The target is a putative chaperone.

Target sequence: MGVLQGLTAMYAITIYYDGTRNFQNIRPEYVEPVKKLAGEEYEDTTILNALNKKYITQQEFDETMAYKEAAAAQPQA

Starting antibody Fv, numbered sequentially along each chain: VH: QVQLVQSGAEVKKPGASVKVSCKASGYDYAELRIHWVRQAPGQGLEWMGYIKADGKMIKYNEKFRGKATMTSDTSASTAYMELSSLRSDDTAVYYCARLVTTADQEDYWGQGTTVTVSS VL: DIVMTQSPSTLSASVGDRVTITCKASQDIEEELAWYQQKPGKAPKLLISDASSLQSGVPSRFSGSGSGTEFTLTISSLQPDDFATYFCQQASSLKITFGQGTKLEIK

Co-folded model of the target and the binder:
């Protein structure tokens, strides 16, 4: 069912900022929530830096950016 | 080969300040997240907060907000923690550490810095 | 804050004994629990991450189990080098908390 919001945030930081976790070594149910959190809350340059440092793959980058685009398209906040 | 080397023991009077240093080597300092943990005599471990080595992300345990100030000097590969308005109950060993959450990485701890606050 | 409560606070045992230390979290932390060993005058040393994953170089007599709110550290056959204080630590959020510690003493 649900995921822990605190752990989602911890996974997102350790993947996108630190590079000490990756999407293969976190619990599978957190994979999409982490990408969504990063897409919605992180700057483009943070996500791009994670790709450039190879913390995430090109596919994971594209999926994260898709969440960012979806969030920007939301009609009413 | 990663090492965290801390500054030496300090003896201070109540009301003074102390700044503990933590120099990192054997790792890309800019990628480190440095945690500070204290241990009062005969007591357990108490997390104080962390600082990302680039100085852009800092989190304090609220208990130490206003008491502790964490900074980072990337050119010196050194993190600092300053304790202000020292009291006798600030007497403790203060550790800097790289903490990990997976078995394929190793934690690293400084040797600890003893701060003694006495009149 | 997530409170980590260890039991017992002190444990007396003999070489060769099987010992179990428990850690209870005040809320669900899934498997985000670490165990540390600390000897007098030394920094803590990580033994187990993710509740059950042994760190490199840790003897196989150490094991961890549990998920959610209750966790155990087991030493299957106690050795002289194992007399130390043990701490659990949760890492299920950006704010880290430690258990109060369990001192393992020679009987």

All structures and outcomes described here are computed predictions, and none has been measured in an experiment.

## Round 1: H:M57E

Binder residues carry H: for the heavy chain or L: for the light chain, while target residues have no prefix. The first change puts glutamate in place of H:Met57, a CDR-H2 residue that rests against Ile13 and Tyr17 on a target helix.

The H:M57E variant is predicted to lose much of its affinity relative to the parent, meaning the best design so far. No reliable bound arrangement emerges. A carboxylate is costly to strip of water, and these largely nonpolar neighbours probably offer little in return. The starting design remains the parent.

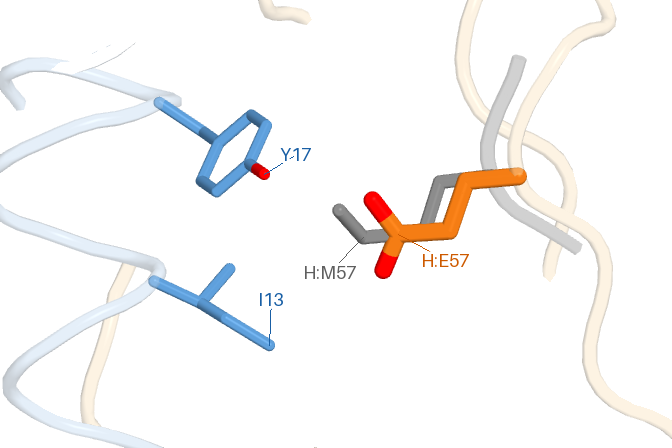
H:M57E laid onto the parent's pose beside Ile13 and Tyr17, with the old side chain gray, the new one orange and target residues blue. Only one of the repeated predictions is pictured each time, with dashes for its possible hydrogen bonds; a bond that most other predictions lack is treated as absent in the text.

## Round 2: L:I29Y

In CDR-L1, L:Ile29 only grazes Leu4. This change replaces it with the larger, aromatic tyrosine.

If we introduce L:I29Y, we can expect far looser binding. The variant cannot be placed on the target with confidence. Since isoleucine contributes so little direct contact, its role may be to support its own loop, which a bulky ring could distort. Isoleucine stays.

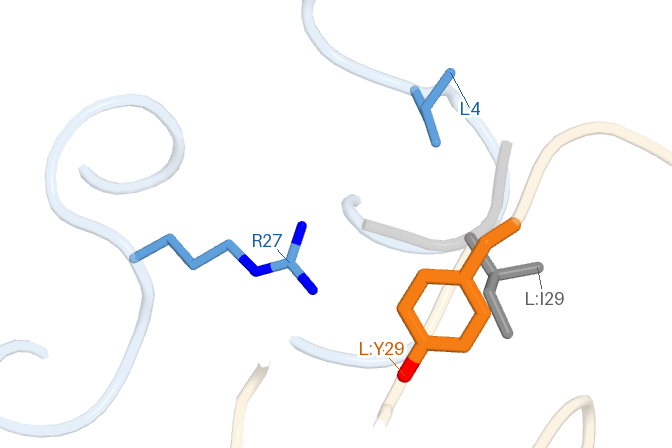
L:I29Y with target residues Leu4 and Arg27.

## Round 3: L:A91Y

Tyrosine now replaces L:Ala91 in CDR-L3, a small residue in faint contact with Leu7 and Met10.

With L:A91Y, predicted affinity for the target decreases. The bound geometry is uncertain, so the reason is an inference: a lightly touching alanine need not have empty space beside it, and tyrosine may simply not fit. The change is dropped.

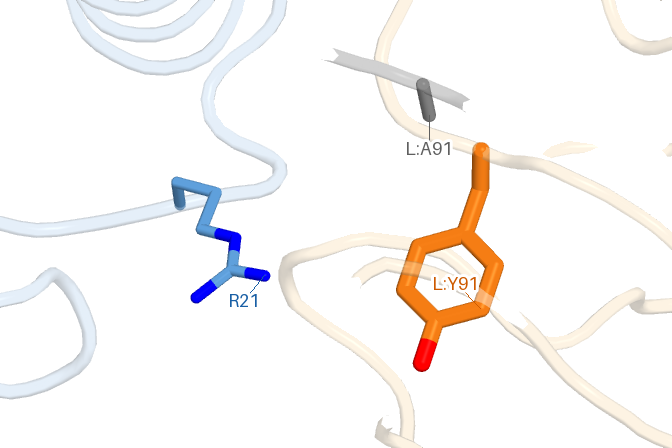
L:A91Y with target residue Arg21.

## Round 4: L:S92P

The next residue in CDR-L3, L:Ser92, forms a hydrogen bond between its own backbone and that of Leu7. Here it becomes proline.

The L:S92P variant suffers a large loss of predicted affinity, and its modelled complex is unreliable. Proline has no amide hydrogen and restricts the backbone's angles, either of which could upset close main-chain pairing with the target. The parent keeps serine.

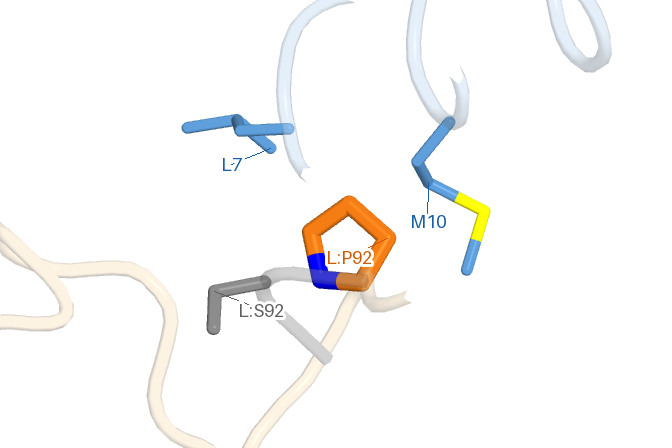
L:S92P laid onto the parent's pose, with Leu7 and Met10.

## Round 5: H:T102N

H:Thr102, in CDR-H3, lies against Arg21 in a target loop. The change exchanges its branched side chain for the amide of asparagine.

If we introduce H:T102N, the prediction is tighter binding. H:Asn102 makes a hydrogen bond to the backbone of Thr20. Its polar group sits farther out than the threonine hydroxyl, which probably lets it reach main-chain atoms that the target loop leaves available. This variant becomes the parent.

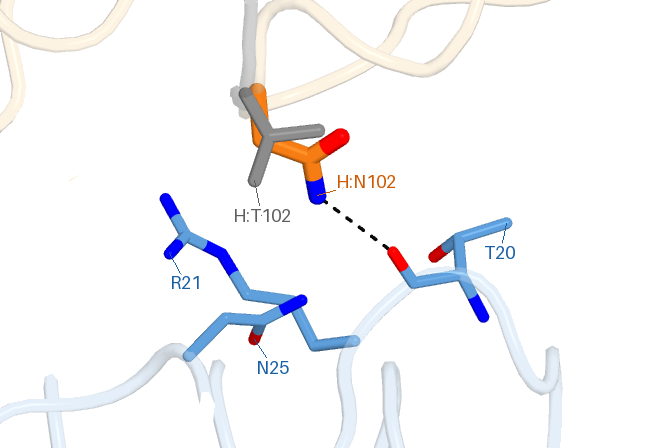
H:T102N with target residues Thr20, Arg21 and Asn25.

## Round 6: H:M57E

Glutamate is tried at H:Met57 again, now in the parent carrying H:Asn102. The methionine still contacts Ile13 and Tyr17.

With H:M57E in this background, affinity is expected to fall steeply. Once more there is no trustworthy binding mode. The added hydrogen bond in CDR-H3 apparently cannot offset a charge placed against this nonpolar patch, and methionine is retained.

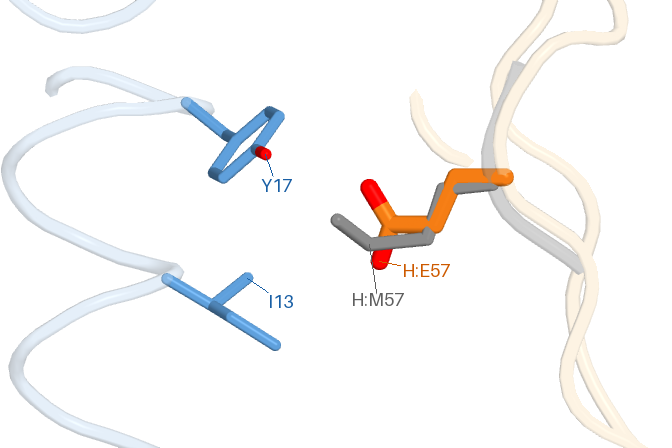
H:M57E overlaid on the current parent's pose, with Ile13 and Tyr17.

## Round 7: L:E32D

L:Glu32 in CDR-L1 touches Leu7, hydrogen-bonds to Tyr11 and forms a salt bridge with Arg21. Aspartate keeps its charge but is one methylene shorter.

The L:E32D variant is predicted to bind far more weakly, with no dependable structure to inspect. A shorter side chain probably cannot reach Tyr11 and Arg21 together. Even a conservative substitution can be severe when one group serves several partners. Glutamate stays.

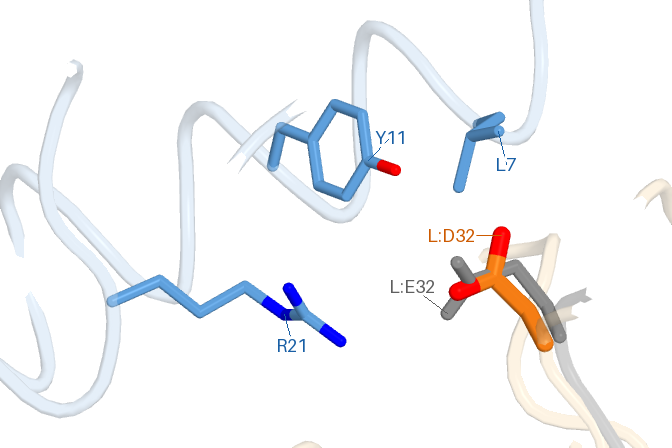
L:E32D with target residues Leu7, Tyr11 and Arg21.

## Round 8: L:S93R

L:Ser93 in CDR-L3 sits against Gly6, in a target helix. The change installs a long, positively charged arginine.

If we introduce L:S93R, modelled binding becomes much looser. Where the arginine would settle is unclear. This stretch of the target has no acidic side chain, so a likely problem is a charge brought to the interface without a partner. The parent is unchanged.

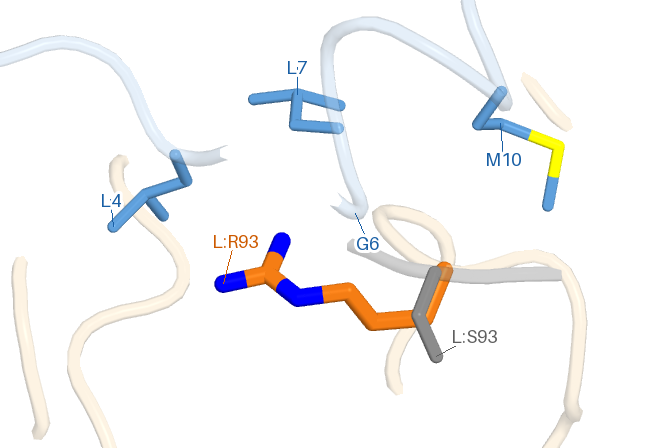
L:S93R laid onto the parent's pose, with Leu4, Gly6, Leu7 and Met10.

## Round 9: H:R98N

At the base of CDR-H3, H:Arg98 makes only marginal contact with Thr20. It is changed to asparagine.

With H:R98N, computed affinity for the target decreases. H:Asn98 has no consistent contact with the target, but losing so faint a touch hardly explains the result. Arginine at this position often helps shape CDR-H3 in antibodies, and it may do so here. It is kept.

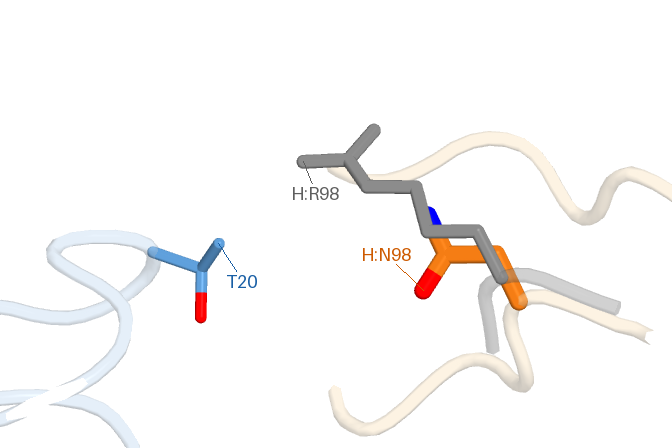
H:R98N with target residue Thr20.

## Round 10: H:E31K

H:Glu31 in CDR-H1 lies along Lys53, forms a salt bridge with it and hydrogen-bonds to Tyr55. Lysine reverses the charge at this position.

The H:E31K variant loses a great deal of predicted affinity, and no convincing complex is obtained. The simplest reading is that attraction to Lys53 turns into repulsion, while the hydrogen bond to Tyr55 probably goes too. The change is discarded.

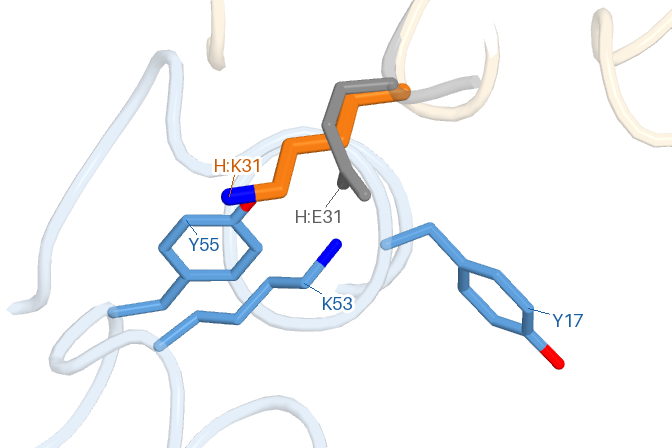
H:E31K laid onto the parent's pose, with Tyr17, Lys53 and Tyr55.

## Round 11: H:R33M

Also in CDR-H1, H:Arg33 forms a salt bridge with Asp18. Its replacement, methionine, is long and flexible but uncharged.

If we introduce H:R33M, we can expect roughly steady binding. H:Met33 rests against Asp18, and the surrounding contacts rearrange. The salt bridges from H:Lys52 to Asp18 and from H:Glu31 to Lys53 disappear, while H:Asp28 pairs with Lys53 and H:Glu31 hydrogen-bonds to Asn49. These gains may balance the losses. With no clear advantage to methionine, the parent keeps arginine.

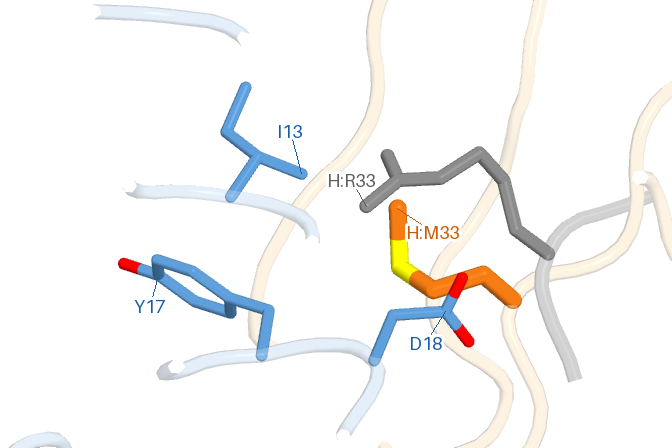
H:R33M with target residues Ile13, Tyr17 and Asp18.

## Round 12: H:G55A

H:Gly55 in CDR-H2 has no lasting contact with the target. Changing it to alanine adds a single methyl group.

With H:G55A, affinity for the target is predicted to increase. H:Ala55 settles against Tyr17, and H:Lys52 gains close contact with Tyr17 and Asp18, although H:Met57 loses touch with Ile13. The methyl probably fills a small space beside the aromatic ring, and it may also make the loop less flexible. The change joins H:T102N in the parent.

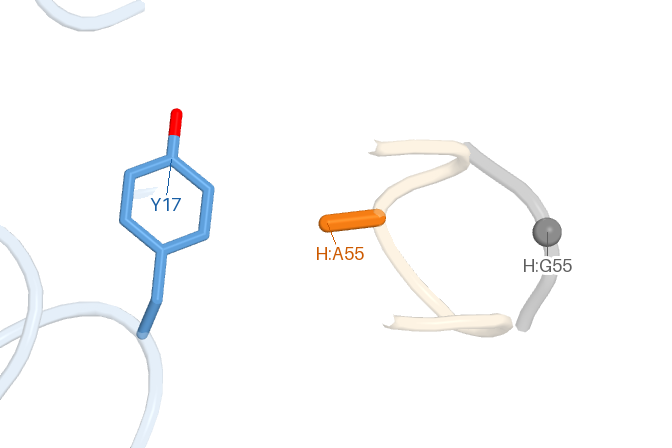
H:G55A beside Tyr17, with the previous binder laid onto the new pose.

## Round 13: H:A55R

The newly placed H:Ala55, which contacts Tyr17, is now exchanged for arginine.

The H:A55R variant is expected to lose affinity. H:Arg55 finds no stable partner on the target. H:Met57 regains Ile13, but packing is lost between H:Glu31 and Lys53 and between H:Asn102 and Arg21. A site that suits a methyl group seems unable to use a long, charged side chain, so alanine is carried forward.

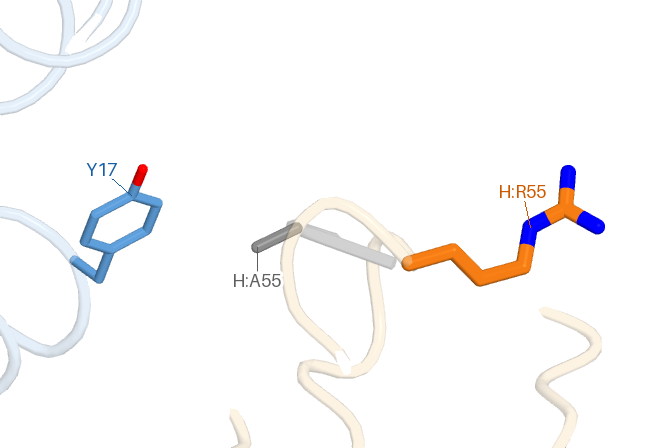
H:A55R with target residue Tyr17.

## Round 14: H:T101A

H:Thr101 in CDR-H3 touches Met10 and hydrogen-bonds to Arg21 through both backbone and side chain. Alanine removes its hydroxyl and its branching.

If we introduce H:T101A, the computed result is tighter binding. H:Ala101 merely brushes Arg21, and H:Asn102 no longer lies against that residue. However, H:Val100 now meets Thr20, and H:Gln105 hydrogen-bonds to the backbone of Gly19. The smaller residue may let CDR-H3 sit more comfortably along the target loop, though the contacts alone do not show why this trade is favorable. The variant becomes the parent.

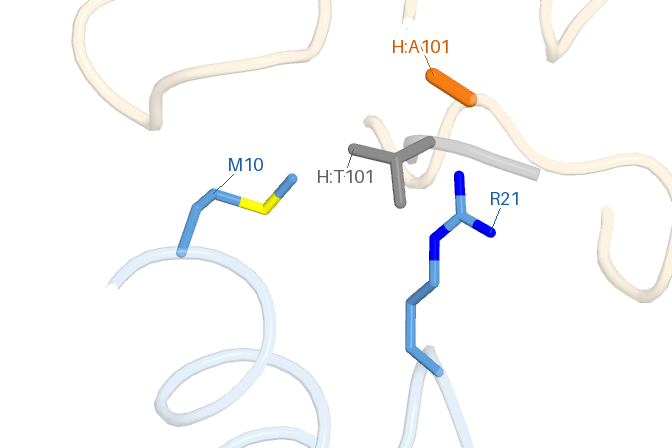
H:T101A with target residues Met10 and Arg21.

## Round 15: L:E30F

L:Glu30 in CDR-L1 contacts Leu4, Leu7, Arg27 and Tyr30, with a salt bridge to Arg27 and a hydrogen bond to Tyr30. It also lies near the like charge of Glu29. The change substitutes phenylalanine.

With L:E30F, predicted affinity declines. The ring still touches Leu4, Leu7 and Arg27, but it makes neither polar interaction, and the salt bridge from L:Asp50 to Arg21 is lost as well. Those losses probably outweigh any relief from repulsion by Glu29. The parent keeps glutamate.

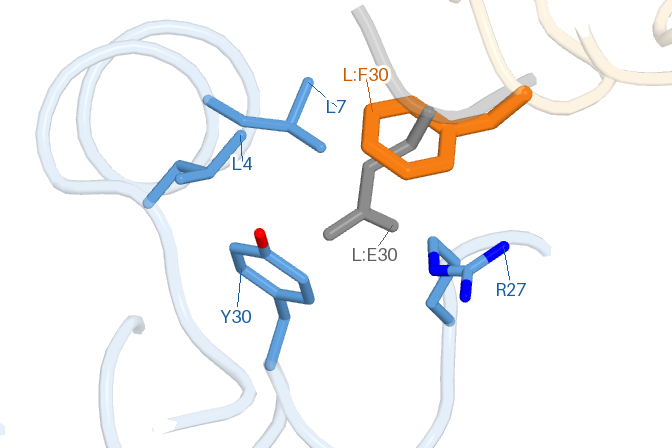
L:E30F with target residues Leu4, Leu7, Arg27 and Tyr30.

## Round 16: L:S93F

In the current parent, L:Ser93 only skims Met10. This time its replacement is phenylalanine.

The L:S93F variant gains predicted affinity. L:Phe93 lies across Gln5, Gly6 and Ala9 and forms a main-chain hydrogen bond with Gly6. Nearby, L:Asp28 picks up contact with Leu4, L:Glu32 with Met10 and L:Ser92 with Gly6, while L:Glu30 is no longer close to Glu29. Hydrogen bonds from H:Asp104 to Asn25 and from H:Gln105 to Gly19 are lost.

Glycine and alanine leave a shallow patch on a helix, which a flat, neutral ring can plausibly cover. This suggests that arginine's difficulty in round 8 comes from charge or shape more than size. The change is carried forward.

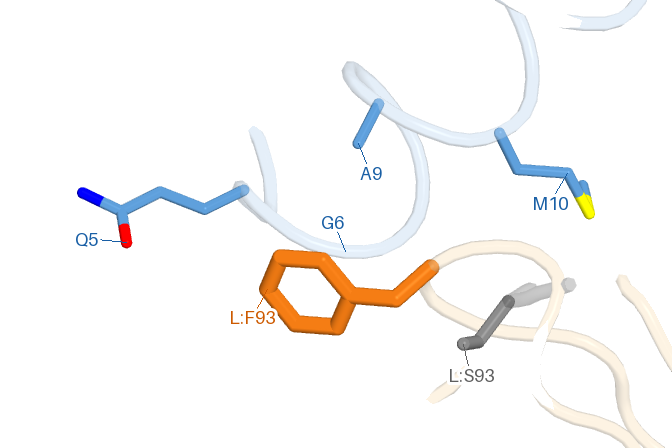
L:S93F with Gln5, Gly6, Ala9 and Met10, the previous binder laid onto the new pose.

## Round 17: H:K56N

H:Lys56 sits between two CDR-H2 residues that touch Tyr17, yet has no regular target contact itself. It is changed to asparagine.

If we introduce H:K56N, modelled binding holds about steady. H:Asn56 does not engage the target either, which probably accounts for the tolerance. Hydrogen bonds from H:Glu31 to Tyr55 and from H:Lys52 to the Tyr17 backbone drop out without an evident cost. The parent retains lysine.

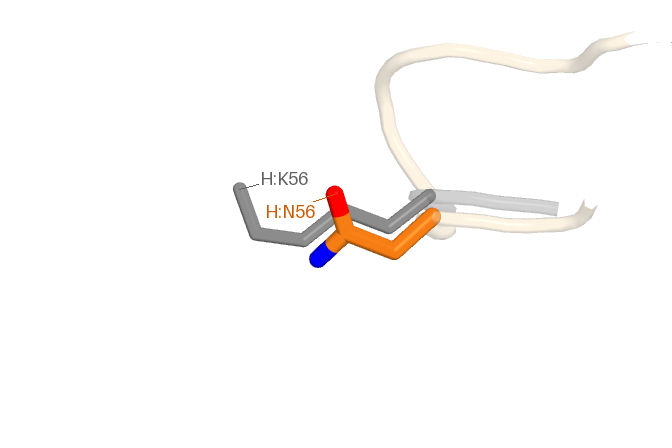
H:K56N, with no target residue near enough to be drawn.

## The resulting design and what the target favors

The best design of the series is the round 16 variant, which combines H:G55A, H:T101A, H:T102N and L:S93F. It is predicted to bind far better than the starting design, and its interface is modelled with confidence.

Final sequence: VH: QVQLVQSGAEVKKPGASVKVSCKASGYDYAELRIHWVRQAPGQGLEWMGYIKADAKMIKYNEKFRGKATMTSDTSASTAYMELSSLRSDDTAVYYCARLVANADQEDYWGQGTTVTVSS VL: DIVMTQSPSTLSASVGDRVTITCKASQDIEEELAWYQQKPGKAPKLLISDASSLQSGVPSRFSGSGSGTEFTLTISSLQPDDFATYFCQQASFLKITFGQGTKLEIK

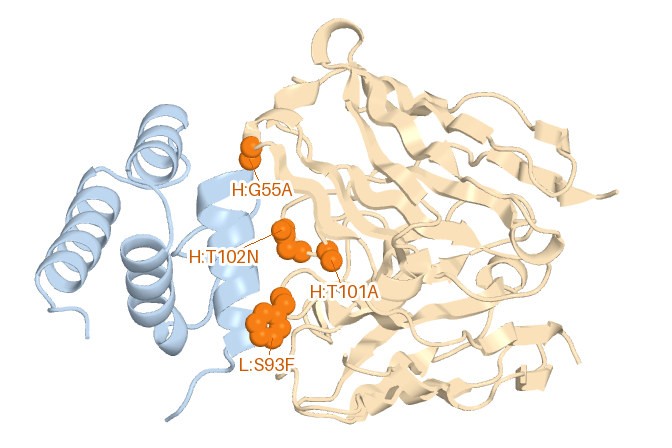
The whole final complex, with the target pale blue, the binder pale orange and side chains that differ from the start as orange spheres.

Against the target's helical surface, the predictions favor uncharged side chains sized to each site: an aromatic L:Phe93 over Gly6 and Ala9, and a small H:Ala55 with a nonpolar H:Met57 at Tyr17. L:Leu94 covers Ile13, although no variant tests it. Along the loop around Thr20, they favor a compact H:Ala101 next to H:Asn102, whose amide can reach the target backbone.

They also favor acidic residues facing the target's positive charges: H:Glu31 at Lys53, L:Glu30 at Arg27 and L:Glu32 at Arg21, where glutamate's full length appears necessary. L:Asp50 also pairs with Arg21 but is untested. H:Arg33 and H:Lys52 bridge to Asp18, though methionine serves about as well as H:Arg33.

The changes to avoid, on these predictions, are a negative charge replacing H:Met57, a positive one replacing H:Glu31, arginine at H:55 or L:93, phenylalanine at L:30 and proline at L:92. Residues with little direct contact also deserve care, since tyrosine in place of L:Ile29 or L:Ala91, and asparagine in place of H:Arg98, all weaken predicted binding.